The binder covers a mixed surface on the inhibitor of the KinA pathway to sporulation, a predicted exonuclease from Pseudomonadota. A long loop rich in acidic residues runs beside a hydrophobic patch of proline, methionine and phenylalanine, with basic side chains nearby. All structures and binding outcomes described here are computational predictions, and none comes from an assay.

The target sequence is: MTTDCLLVIDLECTCSDETTPVAEQVAPEAMEIIEIGAVIATLRGEVLDRFGRFVRPTERPALTEFCSKLTSIQQADVEKAAPLDTVLGQLSGWLDGHRHTLIGWGSWGAFDCRQFERECARKGFANPLGHIPHTNLKQRFAKRRKIQQVGMQRAILMVGLYPLGTHHRGLDDALNIARLVPHALGE

The starting design, a 69-residue minibinder, is: GVDTNVEITEEMDDQEIYLALLSLRVKAKRAGDEAALEQVKELFRKQMPRLHENDFGINIESIRKFLAQ

The two are predicted to dock like this:
């Protein structure tokens, strides 16, 4: 018996805000992935597998103070990590065990899809998700409920749940997004 | 000068819009281009109804402070 599954991904990336010195600010085009949280989930939100990795940024390796505060990811975490091309290979290998049942991938918003596209193109890497259909779960959740789009934590509260784990950590956020899949895609 | 021409479509979600405008803001600030900064403020004002507080770190109050400068 085969159960259809969705790959749920949340990324953390190098970033900055208006408090970051101008020379250190990171434009979106220059952002780099520093954590991949990935979950294989049934359409009922049952977690079947998980993949979590820090990624070492190579173009701008020093994290801004804003980035570290937002994500709770420290400089030492990313310095010990493999670079993106290695982690993408690990992700692809991990996905091989699930490809038969995988109907697509999703994220809470369009950012994660665009970030894979931009960074892989910029660095000349193959995007392991580029041939897999993407669903913007934030958009689908909002359409189904006929509301304006809301962040993941608010959506969790709206469905009568409480957020688990540490917000702005990729695997914890991916696990929470998986709990929202039946509420975004359910009949 | 910094080119503030940007395509914002109805298909873009709030994260995509915010990142497009943030890119222009960073470029204008690095260039010291005050005219471009004023154009970026106008773009933010136009898009404010579509921007929502979310997990990516969109801070509506921070955007309003930028617009008040």
């Amino acid at each position: 018996m085969t159960t259809d599954c969705l790959l749920v991904i949340d990324l953390e990336c190098t970033c900055s805000d208006e408090t970051t010195p101008v020379a250190e600010q990171v434009a979106p085009e220059a952002m780099e992935i520093i954590e991949i949280g990935a979950v294989i989930a049934t359409l009922r939100g049952e977690v079947l597998d998980r993949f979590g990795r820090f990624v070492r940024p190579t173009e701008r390796p020093a994290l801004t103070e804003f980035c570290s505060k937002l994500t709770s990811i420290q400089q030492a975490d990313v310095e010990k990590a493999a670079p993106l091309d290695t982690v993408l290979g690990q992700l692809s290998g991990w996905l091989d065990g699930h490809r038969h049942t995988l109907i697509g991938w999703g994220s809470w918003g369009a950012f994660d899809c665009r970030q894979f596209e931009r960074e892989c193109a910029r660095k000349g890497f193959a995007n392991p998700l580029g041939h897999i259909p993407h669903t913007n779960l934030k958009q689908r959740f909002a359409k189904r409920r006929k509301i304006q789009q809301v962040g993941m934590q608010r959506a969790i509260l709206m469905v009568g749940l409480y957020p688990l784990g540490t917000h702005h950590r990729g695997l914890d956020d991916a696990l929470n997004i998986a709990r929202l899949v039946p509420h975004a895609l359910g009949e | 000068g910094v080119d503030t021409n940007v395509e914002i479509t109805e298909e873009m979600d709030d994260q995509e819009i915010y990142l497009a405008l943030l890119s222009l803001r960073v470029k204008a600030k690095r260039a010291g281009d005050e005219a471009a900064l004023e154009q970026v403020k106008e773009l933010f004002r136009k898009q404010m109804p579509r921007l929502h507080e979310n997990d990516f770190g969109i801070n509506i109050e921070s955007i309003r402070k930028f617009l008040a400068q």

At the outset, the binder's first helix lays Gln15, Leu19, Leu22 and Ser23 across target Pro28 and Phe111, while Asp14 pairs with target Lys138. A binder loop adds Phe56 to the hydrophobic patch, and Ser62 in the third helix reaches target Glu18. Each mutant is made from, and compared with, the best design so far.

The first mutant combines S23E and S62R, and the predicted effect is strongly negative. The two serines donate hydrogen bonds to target Glu29 and Glu18, respectively, whereas the mutant cannot be placed reliably on the target. Both replacements are larger and charged, and their effects cannot be separated here.

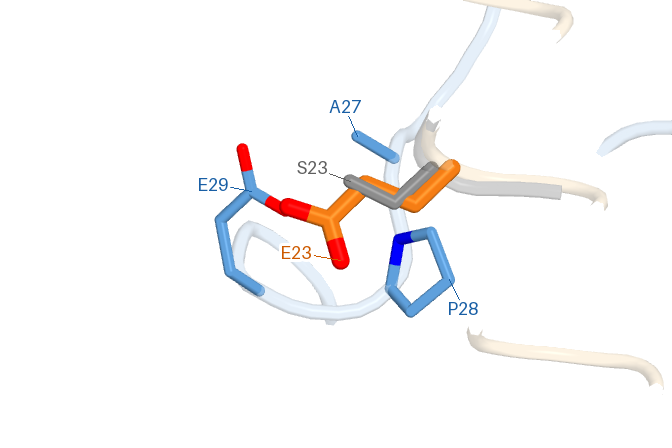
S23E is shown with target Ala27, Pro28 and Glu29, with the old side chain in gray, the new one in orange and target residues in blue. Dashes in these pictures mark polar contacts in a single prediction; a bond that most other predictions lack is treated as absent in the text.

S62Y alone is expected to reduce affinity. An aromatic ring may fit poorly where serine bonds to target Glu18, although the complex is too uncertain to show what the tyrosine does.

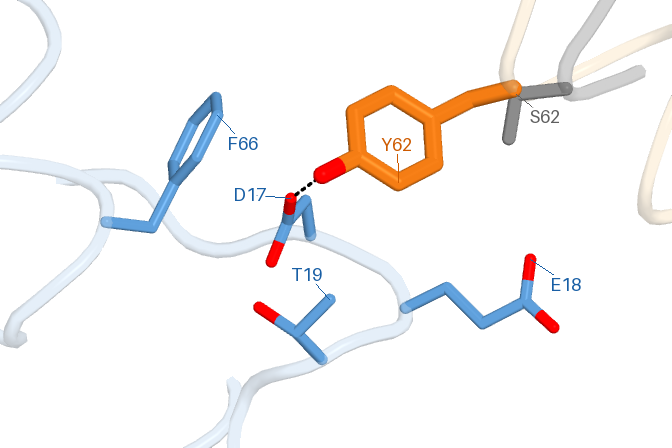
S62Y is shown with target Asp17, Glu18, Thr19 and Phe66.

The mutant carrying Q15F and N54S is less likely to bind, by the model. Binder Gln15 rests against target Phe111, while the loop residue Asn54 has no consistent partner. No dependable arrangement emerges for the mutant, so neither mutation can be singled out.

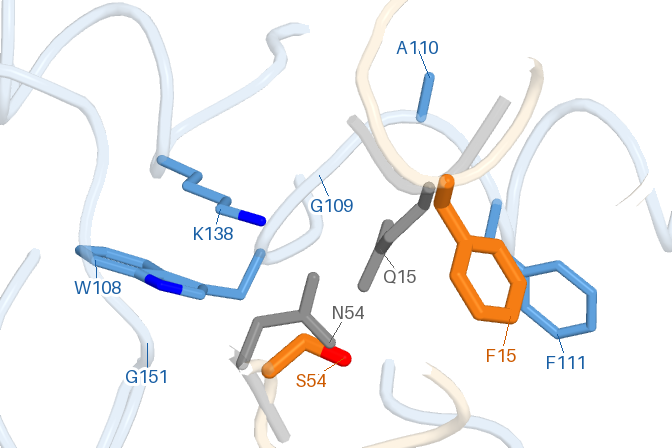
Q15F and N54S are shown with target Trp108, Gly109, Ala110, Phe111, Lys138 and Gly151.

With V26F and N54E, the modelled interface improves. In the first helix, Val26 only grazes target Gln25 and Ala27, but phenylalanine lies along the whole stretch from Gln25 to Pro28. Binder Glu54 hydrogen-bonds to the backbone of target Gly151 and, through its own backbone, to His167. Binder Phe56 also gains contact with target Cys15 and Leu70, while binder Arg30 loses both a bond to target Gln25 and its proximity to the like-charged Arg60. Either mutation could account for the gain, and both are carried forward.

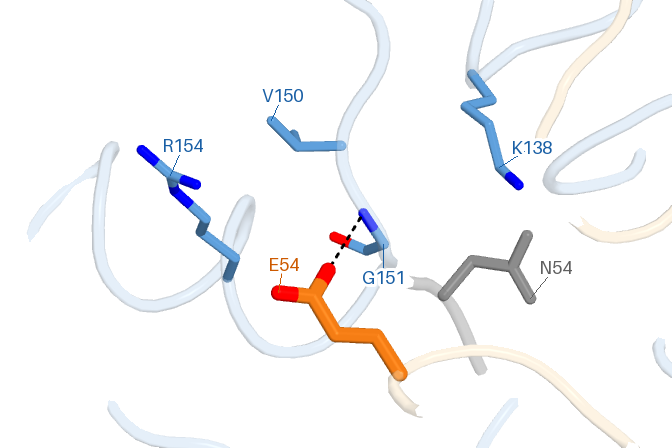
N54E is shown with target Lys138, Val150, Gly151 and Arg154.

F56Y leaves predicted binding about the same. The loop phenylalanine sits among target Cys13, Cys15, Met31 and Leu70, whereas tyrosine meets Glu12 and hydrogen-bonds to the Cys13 backbone. A polar contact seems to compensate for lost hydrophobic packing, and Phe56 is retained.

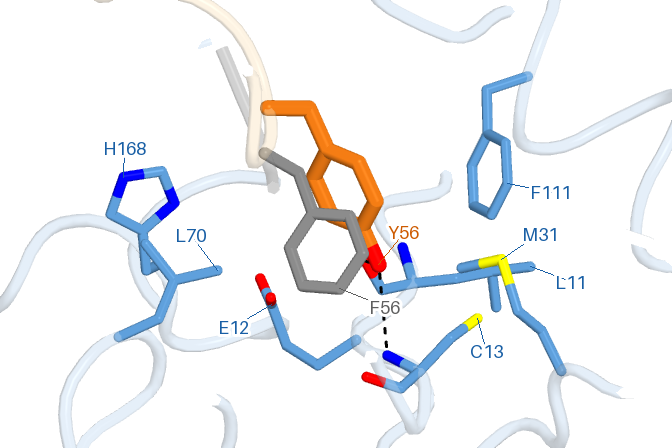
F56Y is shown with target Glu12, Cys13, Met31, Leu70 and their neighbours.

S62Y, now on the background containing Phe26 and Glu54, is expected to hurt. Tyrosine lies against target Asp17 and Glu18 but lacks serine's hydrogen bond to Glu18. This suggests that these carboxylates are better served by a small, well-placed hydroxyl than by a ring.

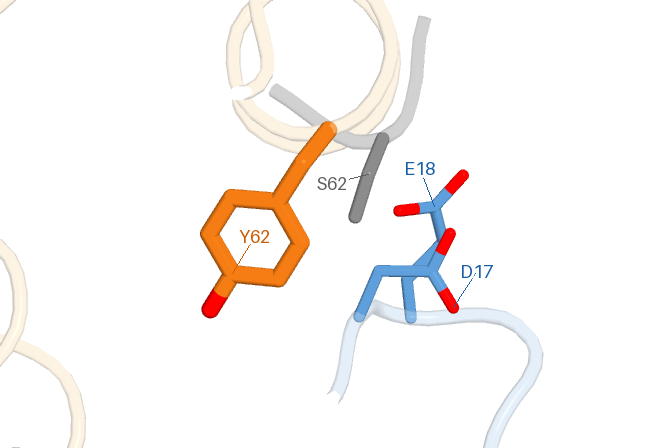
S62Y is shown with target Asp17 and Glu18.

The predicted effect of I58L is neutral. Neither side chain at this loop position engages the target consistently. Binder Glu54 loses its contacts with target Gly151 and His167 at no evident cost, and the mutation is not kept.

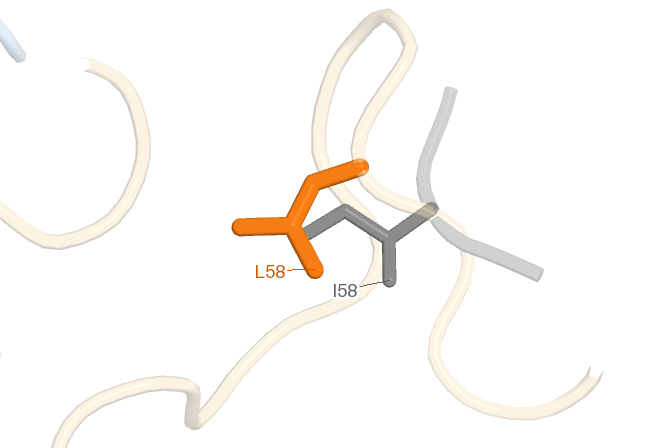
I58L is shown with no target residue near enough to draw.

With S23E alone, the modelled interface deteriorates. Glutamate still touches target Pro28 and gains a salt bridge to Arg118, but it puts a negative charge beside target Glu29, where serine makes a hydrogen bond. Binder Phe56 also loses contact with target Cys13, Cys15 and Leu70. Repulsion and lost packing probably outweigh the new ion pair.

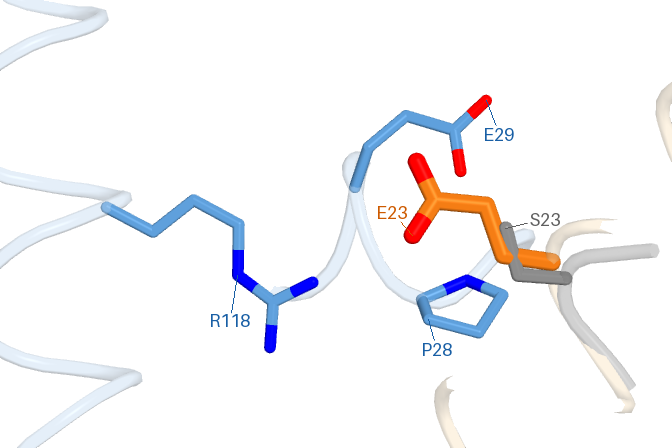
S23E is shown with target Pro28, Glu29 and Arg118.

Q69V is expected to make little difference. The binder's C-terminal residue has no lasting target contact in either form, and glutamine stays. Binder Glu54 again lets go of target Gly151, which suggests that this contact contributes little.

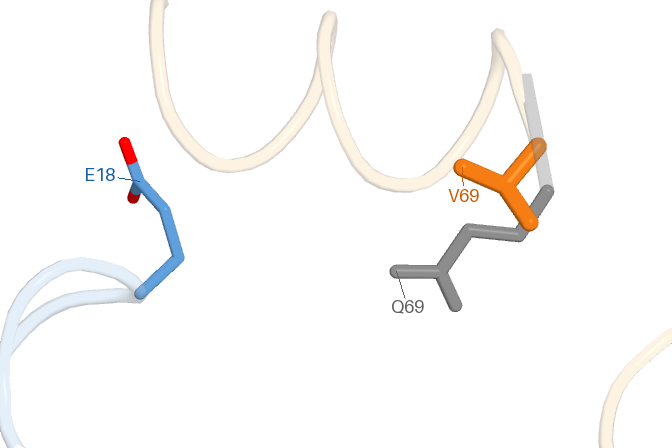
Q69V is shown with target Glu18.

R25Q leaves the modelled interface about as good as before and is not adopted. Neither arginine nor glutamine at this first-helix position has a stable target partner, and the only contact lost is the bond from the binder's Glu54 backbone to target His167.

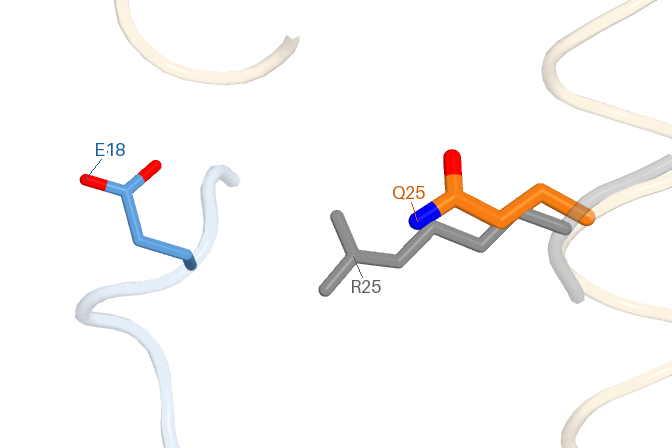
R25Q is shown with target Glu18.

R25A, at the same position, is expected to enhance affinity. Alanine has no regular target contact either, but binder Tyr18 now hydrogen-bonds to target Glu18, and binder Leu22 settles against target Asp17 and Glu18. In exchange, binder Glu16 leaves target Ala110, and Glu54 loses its hydrogen bonds. Since glutamine also removes the positive charge without benefit, alanine's small size or helical preference is the likelier cause, perhaps letting the acidic loop approach the helix. R25A joins the best design so far.

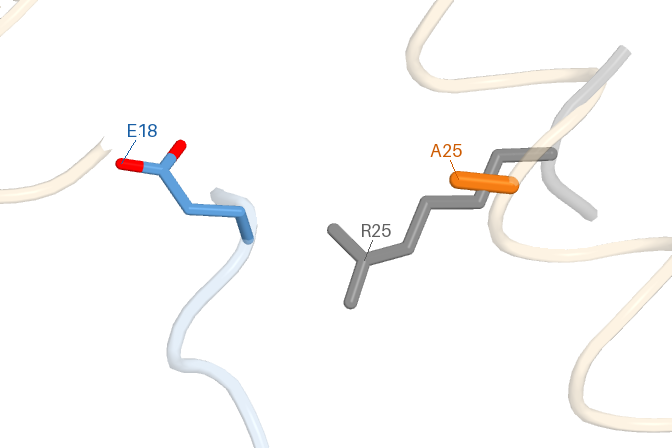
R25A is shown with target Glu18.

For K29Q, the predicted effect is positive. Binder Lys29, further along the first helix, only brushes target Glu18 and Gln25, whereas glutamine forms a hydrogen bond with Gln25. A neutral amide of suitable reach appears more useful here than a loosely placed positive charge, even beside an acidic loop. The mutation is carried forward.

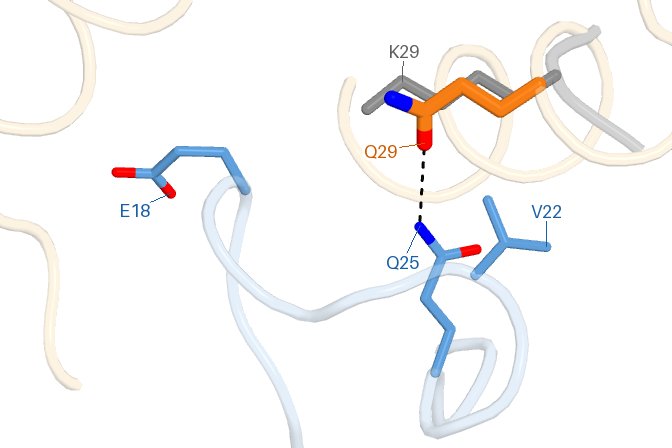
K29Q is shown with target Glu18, Val22 and Gln25.

N59I makes the design less likely to bind, by the model. The loop asparagine makes marginal contact with target Glu18, while isoleucine reaches target Leu70, and binder Phe26, Gln29 and Arg30 gain contacts along the acidic loop. However, hydrogen bonds from binder Glu11, Tyr18 and Ser23 to target Gln149, Glu18 and Glu29, respectively, disappear. The new packing may shift the binder away from more valuable polar interactions.

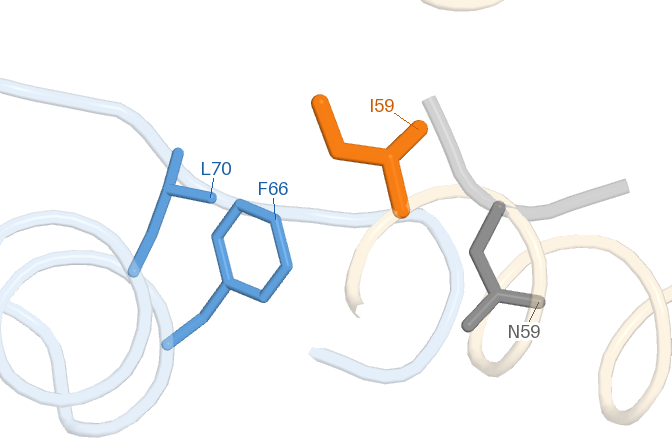
N59I is shown with target Phe66 and Leu70.

L19V is expected to reduce affinity. From the first helix, leucine spans target Pro28 and Phe111, but valine reaches only Pro28. Hydrophobic character alone seems insufficient without the length to bridge the patch.

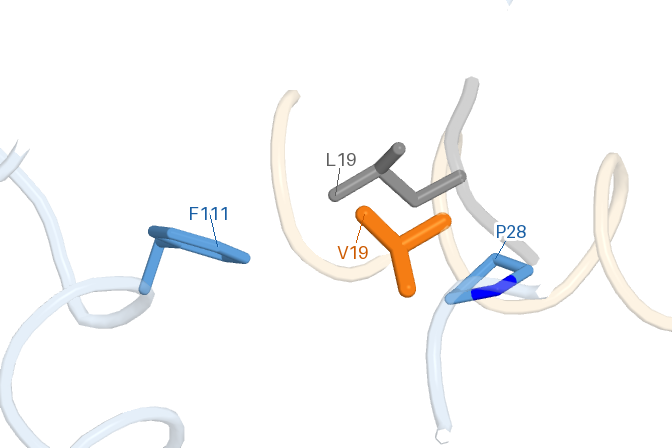
L19V is shown with target Pro28 and Phe111.

With G57A, the modelled interface deteriorates sharply. The loop glycine lightly touches target Phe66, Leu70 and His168. Alanine still skims Phe66 and Leu70, while binder Gln15 loses its packing against target Phe111. These modest changes do not explain so large an effect, though glycine may permit a backbone conformation that alanine disfavours.

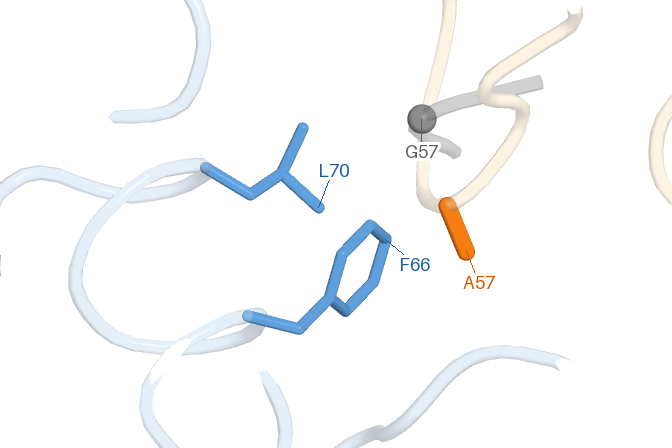
G57A is shown with target Phe66 and Leu70.

Together, E7D and D14E have no appreciable predicted effect and are not kept. Binder position 7 lies in a loop without a persistent target contact, and either acid at position 14 forms the salt bridge with target Lys138.

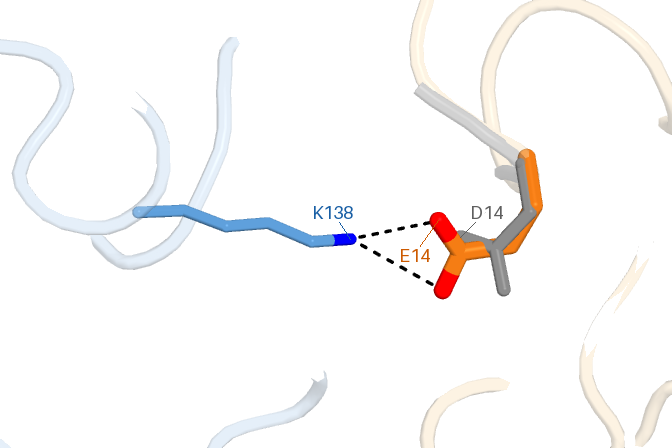
D14E in the double mutant is shown with target Lys138.

D14E alone is expected neither to help nor to hurt. Its bridge to target Lys138 persists, although binder Asp55 loses its own bridge to that lysine and binder Phe56 loses contact with target Met31. The flexible lysine apparently accommodates either length of acid, and Asp14 stays.

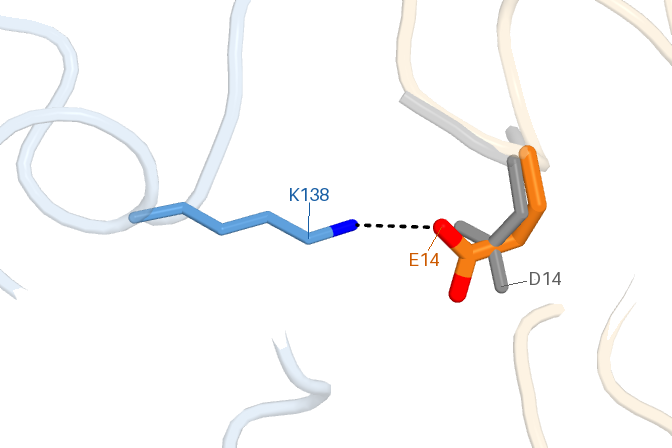
D14E alone is shown with target Lys138.

The best design overall carries R25A, V26F, K29Q and N54E. Its interface is predicted with confidence, and by the model it is far more likely to bind than the starting design.

Its sequence is: GVDTNVEITEEMDDQEIYLALLSLAFKAQRAGDEAALEQVKELFRKQMPRLHEEDFGINIESIRKFLAQ

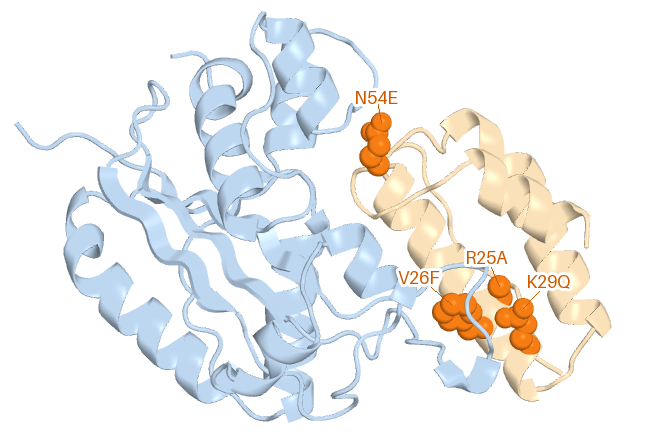
The whole final complex is shown with the target in pale blue, the binder in pale orange and the side chains that differ from the start as orange spheres.

The predictions favour a binder that covers this target's hydrophobic patch and meets its acidic loop with neutral hydrogen-bonding groups. On the patch, they favour a side chain with leucine's reach at binder position 19, spanning target Pro28 and Phe111, supported by binder Gln15 and an aromatic residue at 56. Binder Phe26 extends the packing along the target loop, although its benefit is not separated from that of Glu54. The polar contacts run from binder Ser23 to target Glu29, from binder Tyr18 and Ser62 to target Glu18, and from binder Gln29 to target Gln25. Acids at binder positions 13, 14 and 55 surround target Lys138, with aspartate or glutamate serving at 14.

Small residues are also favoured at two binder positions with little direct contact, alanine at 25 and glycine at 57. The predictions argue against a negative charge at 23, a bulky ring at 62, a shorter side chain at 19, and added hydrophobic packing at 59 that comes at the expense of hydrogen bonds elsewhere.